Designing a minibinder against NXPE family member 3-like

An arginine projects from a strand of the target, offering both a positive charge and a long hydrocarbon stem for a partner to lean on. The target is NXPE family member 3-like from teleost fish, and the sequence here may be a single domain of it. The binder is a 74-residue miniprotein. Nothing here is measured in a lab: every structure and outcome is a computed prediction.

Target sequence: MVKDLSKSTAHTNTYFYITELQKHHTVGEELHVTVVARDFKRKPKQYGGDFFQAKLFSPKLKASVFGEVTDLQNGSYSVRFLLPWEGEAWVAVRLIHSSEAVQVLKHQRQYNSDRVYFRGTFVGTGPNGTQLTEVMECNAKWDRAGLERMQKGKCCCEYPDPRTGEVWLCKRPQHLPCDTLVYHMMGRYRKCLNHMDAKLLDK

Starting binder: MFNIKLDKEDLDSEDDVREFLPQYLEFLKKNFGEDFVKEIKKNSKDGLSAFGQEILEYASFGNIKELKILIKKS

Here is the predicted structure of the unmutated complex.
Amino acid sequence: MVKDLSKSTAHTNTYFYITELQKHHTVGEELHVTVVARDFKRKPKQYGGDFFQAKLFSPKLKASVFGEVTDLQNGSYSVRFLLPWEGEAWVAVRLIHSSEAVQVLKHQRQYNSDRVYFRGTFVGTGPNGTQLTEVMECNAKWDRAGLERMQKGKCCCEYPDPRTGEVWLCKRPQHLPCDTLVYHMMGRYRKCLNHMDAKLLDK
Amino acid sequence: MFNIKLDKEDLDSEDDVREFLPQYLEFLKKNFGEDFVKEIKKNSKDGLSAFGQEILEYASFGNIKELKILIKKS
């Protein structure tokens, strides 16, 4: 786990350069770019694991290609483009995930497996004869604490999926029966991240 | 139950989407294992990929400065 947020990769302090810049480059040849990851204190990273995406694009031609990124495992990354057209072009690099953010996500998957939950929507006739919609928490991957919370309330509508072998459990609606489930969507997260991890994932 | 979804504002064209996804899946395989990649790919039409969805939602598209080049035919 990251102990100091300032040591995580910061896109605002990361830079790249064309490894052997020429006055002009030639269609069909390769262009090589080096990306140097730096942290929030502008110190070069000493290890890899960041996910960068690099693209070469021409606004005039409305064309783009992604580069092949190689992690050098030392805080630098090599990008290779095959040059597909002539004219003015731009190289753009984006940080998709820092290695530190990936470590937080791994930890969360291992220790808070049910923090992602879903909303099951039930629609039917309510006790006064009008249409009623109820939204209940559902999941297939409840941990022990999650199951205990469900069982202390109105437990449970069960929905086996024979294709996967998973059993979906939803809290039972207050008024509607289990067979009124229409769909579920919109994965949500419980807020179980500490302050530092939450800041790291927000960037 | 959920489909893997990419935010189109961060990917500018159909070509960007087509090229992004294979690179992203390879990254996920390296970091979370092949079984995880199978999990997020299974039933994207009809299945659950909660951790795949979560990881995509935390994707940053933080831009680093652009560089211009000139390309000639020869």

That arginine is target R94. The binder's tail, from S60 onward, runs past it, pairing backbone to backbone with the target. The binder's first helix covers target F51 and F66, while its third faces target L105, R109 and R115. Each step mutates the best design so far and is compared with it.

Step 1, N31D, is predicted to yield a looser binder and is dropped. In the first helix, binder N31 rests against target V102 and makes a backbone hydrogen bond with target K106. Aspartate keeps the first contact but loses the bond, which may explain the decline. Placing an acid near a lysine does not guarantee a salt bridge.

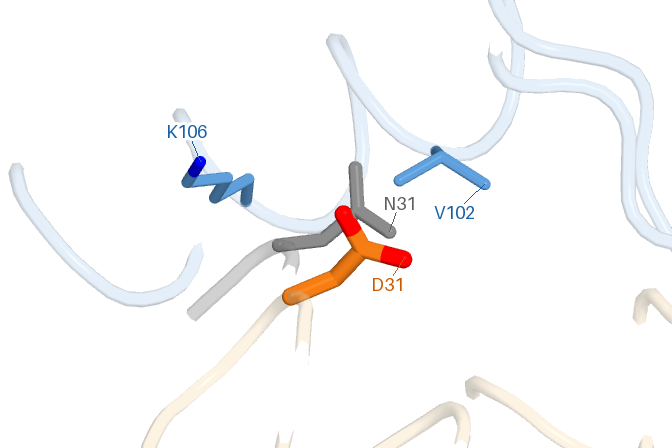
N31D beside target V102 and K106, with the old side chain gray, the new one orange and target residues blue. Dashes in these pictures mark polar contacts in a single prediction; only those that persist from model to model count as bonds in the text.

In step 2, predicted affinity after N63K improves, and the mutation is carried forward. Both residues, in the binder's first strand, lie against target R94, although lysine brings a like charge close to it. Elsewhere, target R109 gains contact with binder F32 and loses its salt bridge to binder E39. The longer side chain may suit the arginine's stem, but the contacts offer no clear explanation.

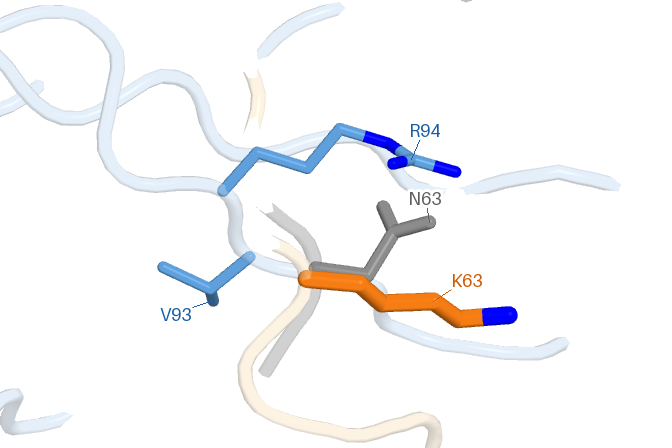
N63K beside target V93 and R94.

Applied in step 3, S60D is predicted to be detrimental, so serine stays. This binder loop residue pairs its backbone with target I96 and also hydrogen bonds to the backbone of target L95. Aspartate keeps only the pairing. A plausible reason is that a hydroxyl can donate a hydrogen bond, whereas a charged carboxylate cannot.

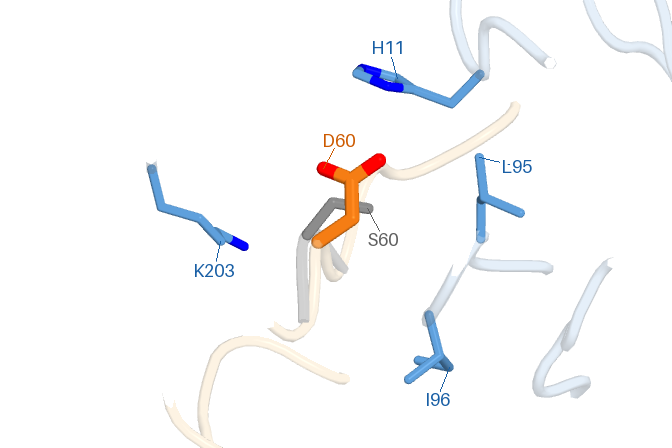
S60D among target H11, L95, I96 and K203.

As far as modelled binding goes, D12S in step 4 is neutral and is not kept. Binder D12 forms a salt bridge with target K55 in the starting model, but in the best design so far this loop residue has no stable partner. Serine finds none either, so there seems little to lose.

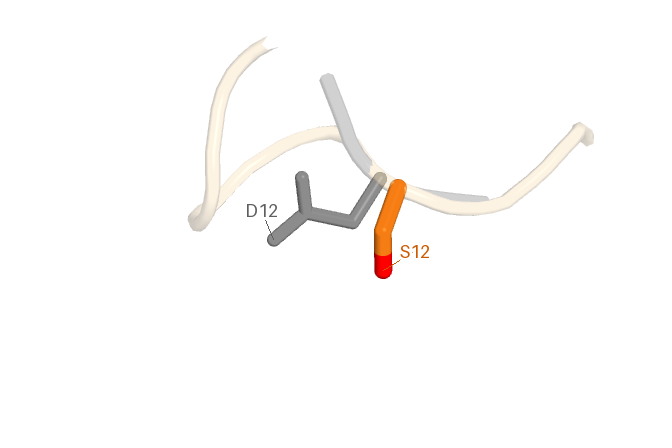
D12S, with no target residue close enough to draw.

For K63E in step 5, the computed change in binding is negligible, and lysine stays. Glutamate lies against target R94 as lysine does, without the like charge. Since reversing the charge brings no benefit, simple electrostatics probably does not govern this strand position.

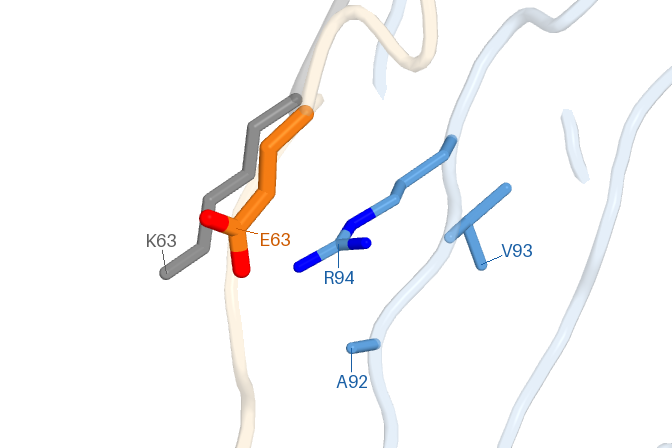
K63E beside target A92, V93 and R94.

With F20Q and F27S installed in step 6, the binder is expected to be far inferior, and both are discarded. In the first helix, binder F20 covers target F66, and binder F27 meets target F51, H97 and V102. The variant cannot be placed reliably on the target, so its contacts are unknown. Trading two aromatic rings for polar groups likely strips away hydrophobic packing, though their separate costs cannot be told.

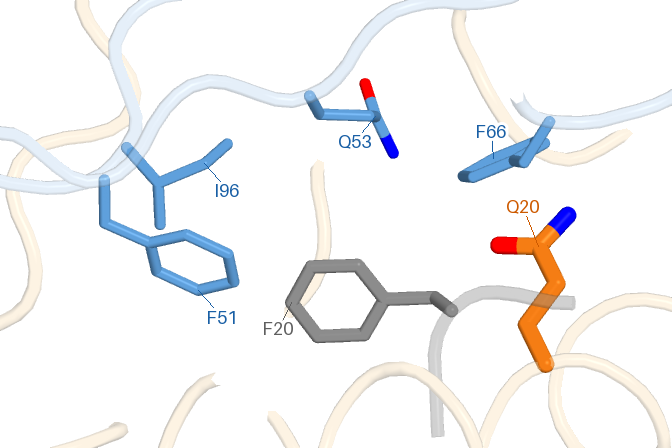
F20Q, with the variant laid onto the earlier design's pose, near target F51, Q53, F66 and I96.

Step 7, I55L with K65V, yields a looser binder in the prediction, and neither is kept. Binder I55, in the third helix, touches target H97 and L105 and makes a backbone hydrogen bond with the histidine. Leucine retains only L105. In the tail, binder K65 lies on target F16, while valine merely grazes that ring and target V91, A92 and V93. Either loss could be responsible.

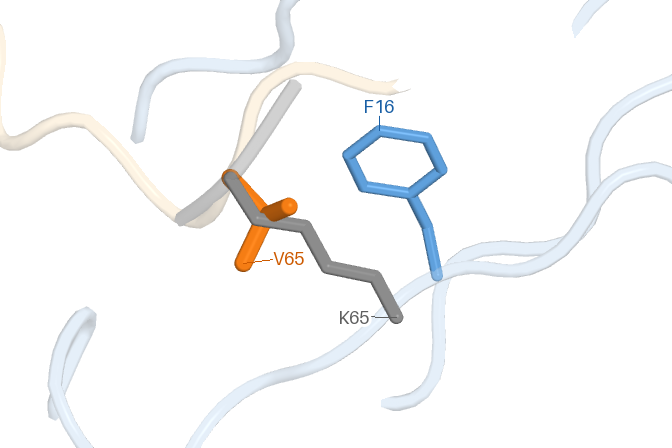
K65V beside target F16.

Predicted affinity after G62L, step 8, is about unchanged, so glycine remains. Leucine preserves the first strand's backbone pairing with target L95 and adds contact with target H11. There is evidently room for a side chain, but an extra contact need not bring a gain.

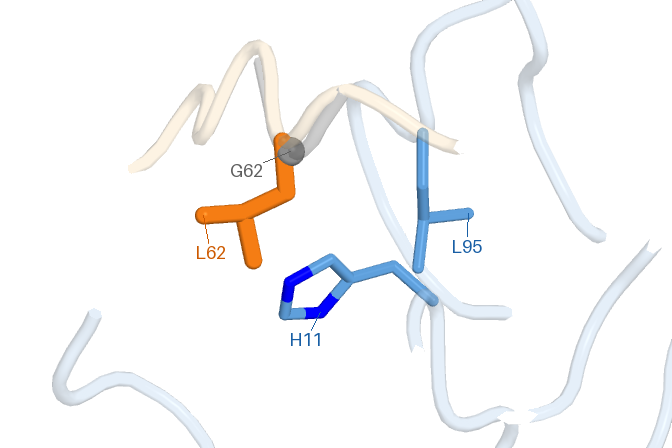
G62L beside target H11 and L95.

In step 9, F51E and G62K together are predicted to be strongly beneficial, and both join the best design so far. Binder F51, in the third helix, simply leans on target R109. Glutamate keeps that contact, reaches target V116 and forms salt bridges with target R109 and R115. Binder K62 preserves the pairing with target L95, touches target H11 and K203, and hydrogen bonds to the latter's backbone. An acid between two arginines is an appealing explanation, but neither mutation is tested alone, so the credit belongs to the pair.

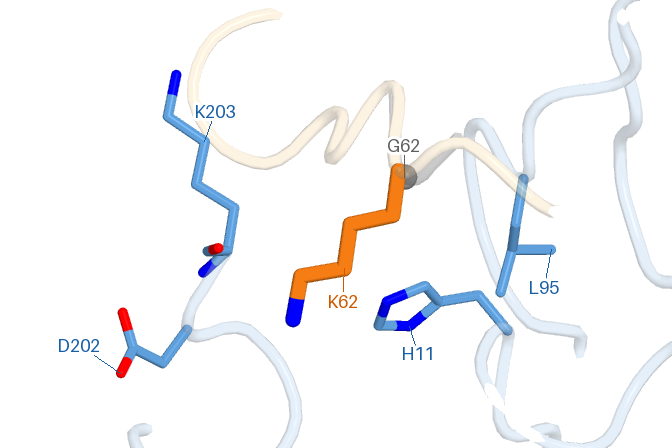
G62K among target H11, L95, D202 and K203.

For modelled binding, Y24V in step 10 is neutral, and tyrosine stays. The binder's first-helix tyrosine rests on target F51, which the shorter valine hardly reaches. This particular ring appears dispensable, perhaps because binder F27 covers the same target residue.

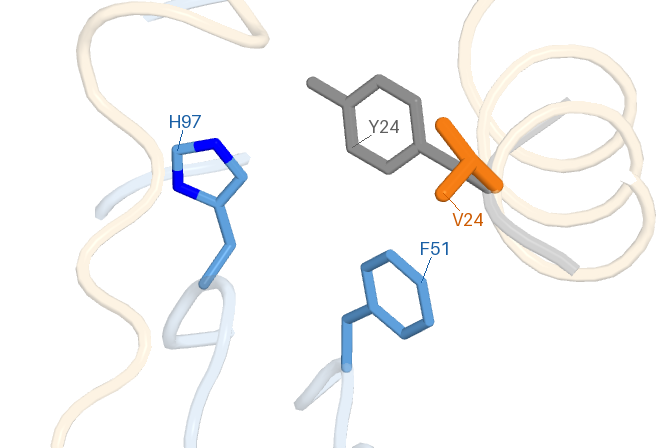
Y24V beside target F51 and H97.

Step 11, E54D, gives a computed decrease in binding and is dropped. Both acids, on the binder's third helix, touch target R115 and Y189 and form a salt bridge with the arginine, so the local contacts do not explain the result. Binder L48 and A50 do lose contact with target F118 and G187, respectively, hinting that the shorter side chain shifts its neighbors.

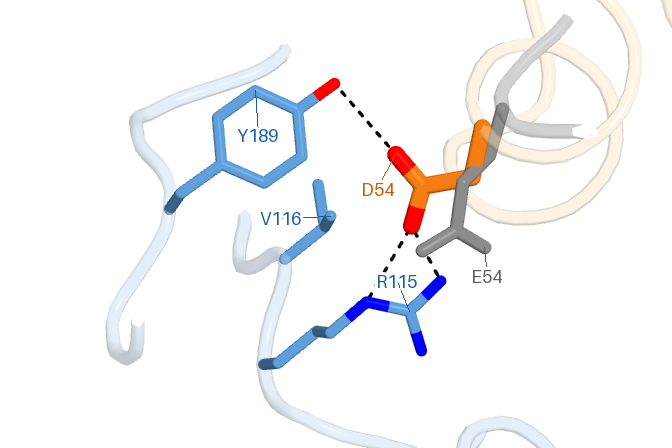
E54D beside target R115, V116 and Y189.

With K62L and K68H in step 12, the design is expected to be a far weaker binder, so both lysines stay. Leucine only brushes target K203, giving up the contact with target H11 and the hydrogen bonds to target L95 and K203. In the second strand, binder K68 lies along target W90 and forms a salt bridge with target E88, while histidine holds neither. Leucine is tolerated in place of glycine in step 8, but replacing lysine is a different comparison, so both mutations may contribute.

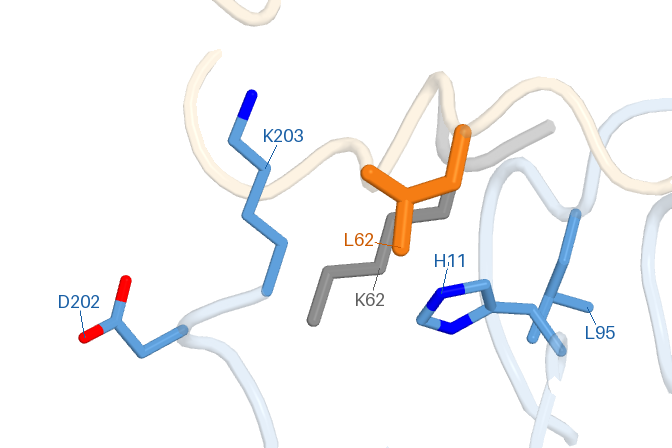
K62L among target H11, L95, D202 and K203.

Step 13, L67I, yields a binder predicted to match the best design so far and is not adopted. Both isomers touch target F16 and pair their backbone with target V91. This second-strand position seems indifferent to where the side chain branches.

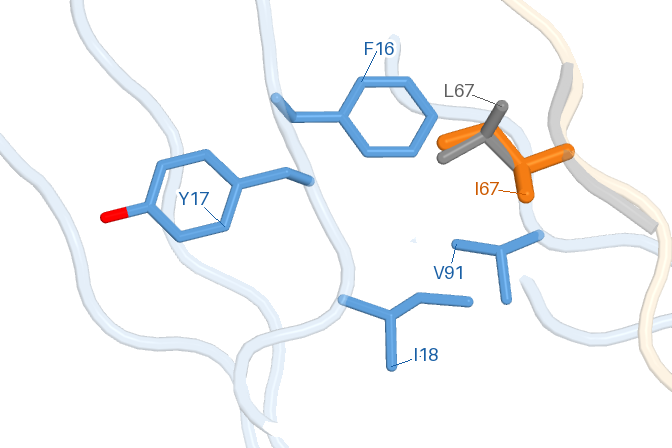
L67I beside target F16, Y17, I18 and V91.

In step 14, predicted affinity after Y58K is reduced, and tyrosine is retained. From the third helix, binder Y58 spans target L105, L193 and L201, whereas lysine reaches only L201. A broad ring probably suits this cluster of leucines better than a slender, charged chain.

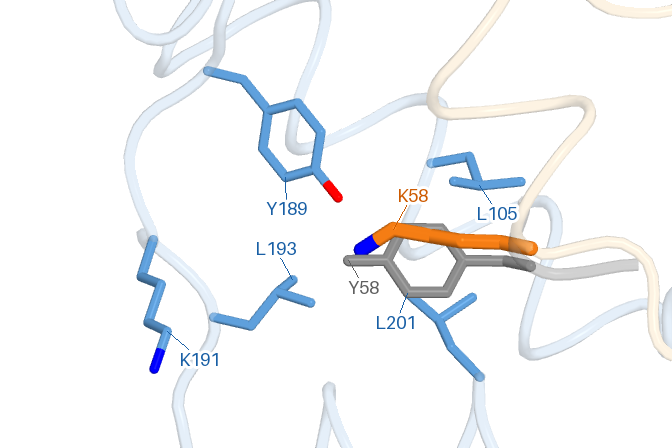
Y58K among target L105, Y189, K191, L193 and L201.

Applied together in step 15, F27L and I71Y are predicted to be highly detrimental, and both are discarded. Leucine in the first helix keeps target F51 but loses target H97 and V102. Near the tail's end, binder I71 nestles among target T26, V27, L83, W85 and E86. Tyrosine keeps these neighbors, adds target H25 and hydrogen bonds to W85. The lost helix packing may outweigh those additions, or the ring may crowd the pocket; this step cannot separate the two.

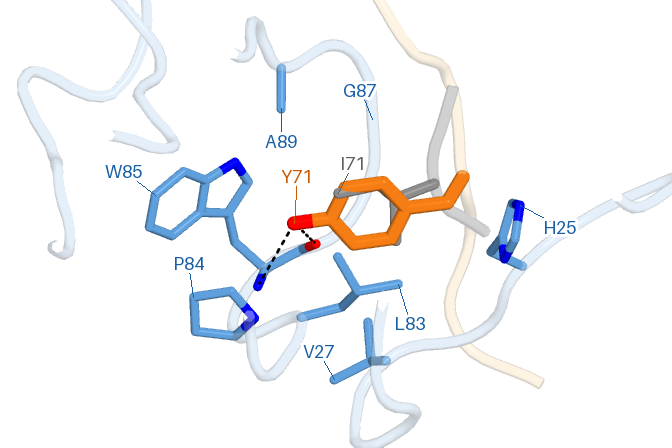
I71Y among target H25, V27, L83, W85 and G87.

As far as computed binding goes, I64R with L70A in step 16 is detrimental, and neither is kept. Binder I64, between the strands, sits in a largely hydrophobic pocket that includes target T14, F16, F52 and V93. Arginine loses the pocket and the backbone pairing with V93, ending up near the like charges of target K55 and R94. Alanine gives up binder L70's contacts with target H24 and E88 and its pairing with target H25. Both changes plausibly loosen the tail.

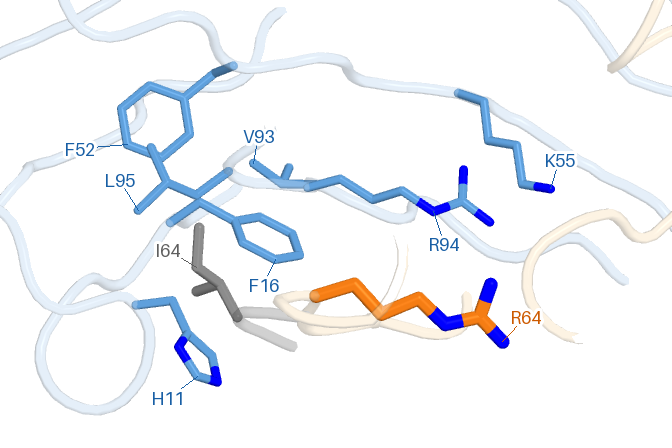
I64R among target H11, F16, F52, K55, V93 and R94.

For K63N in step 17, the predicted change in binding is a decrease, so lysine stays. Asparagine hydrogen bonds to target R94 but no longer lies against it as lysine does. This agrees with steps 2 and 5: long side chains of either charge fare better, suggesting that reach matters more than charge.

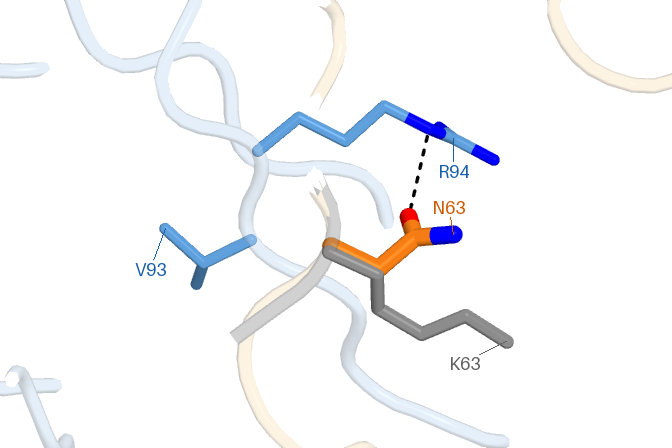
K63N beside target V93 and R94.

With D10F installed in step 18, the binder is expected to be superior, and the mutation is kept. Binder D10, in a loop before the first helix, forms a salt bridge with target R94. Phenylalanine gives this up but still touches the arginine, keeps the backbone hydrogen bond with target K55, and spreads over target Q53, A54, K55, F66 and A92. Burying that broad surface apparently outweighs the lost charge pair.

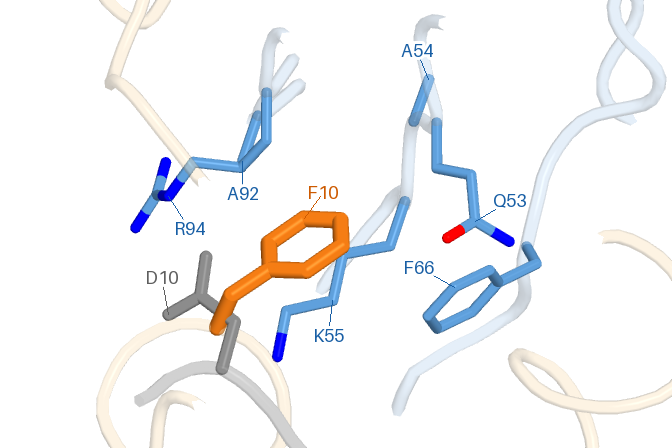
D10F among target Q53, A54, K55, F66, A92 and R94.

The best design overall carries D10F, F51E, G62K and N63K. It is predicted to bind far better than the start, and its interface is modelled with confidence.

Final binder: MFNIKLDKEFLDSEDDVREFLPQYLEFLKKNFGEDFVKEIKKNSKDGLSAEGQEILEYASFKKIKELKILIKKS

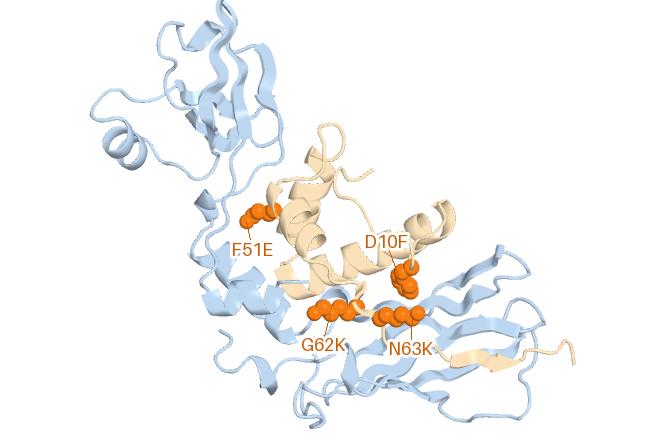
The whole final complex, with the target pale blue, the binder pale orange and the side chains that differ from the start as orange spheres.

The predictions favor a binder whose tail pairs with the target's backbone while its helices cover the hydrophobic patches alongside. Around target R94, they favor surface contact over charge matching, with an aromatic ring at binder position 10 and a long side chain at 63. Single mutations also support asparagine at binder position 31, glutamate at 54, tyrosine at 58 and serine at 60. Evidence from paired mutations is less specific, but points to glutamate at 51 facing target R109 and R115, lysines at 62 and 68, phenylalanines at 20 and 27, and branched hydrophobic residues at 64, 70 and 71.

Binder positions 12, 24 and 67 tolerate the substitutions tried. The predictions disfavor aspartate at 31, 54 or 60, polar or charged groups on the hydrophobic patches, and changes that break the tail's backbone pairing.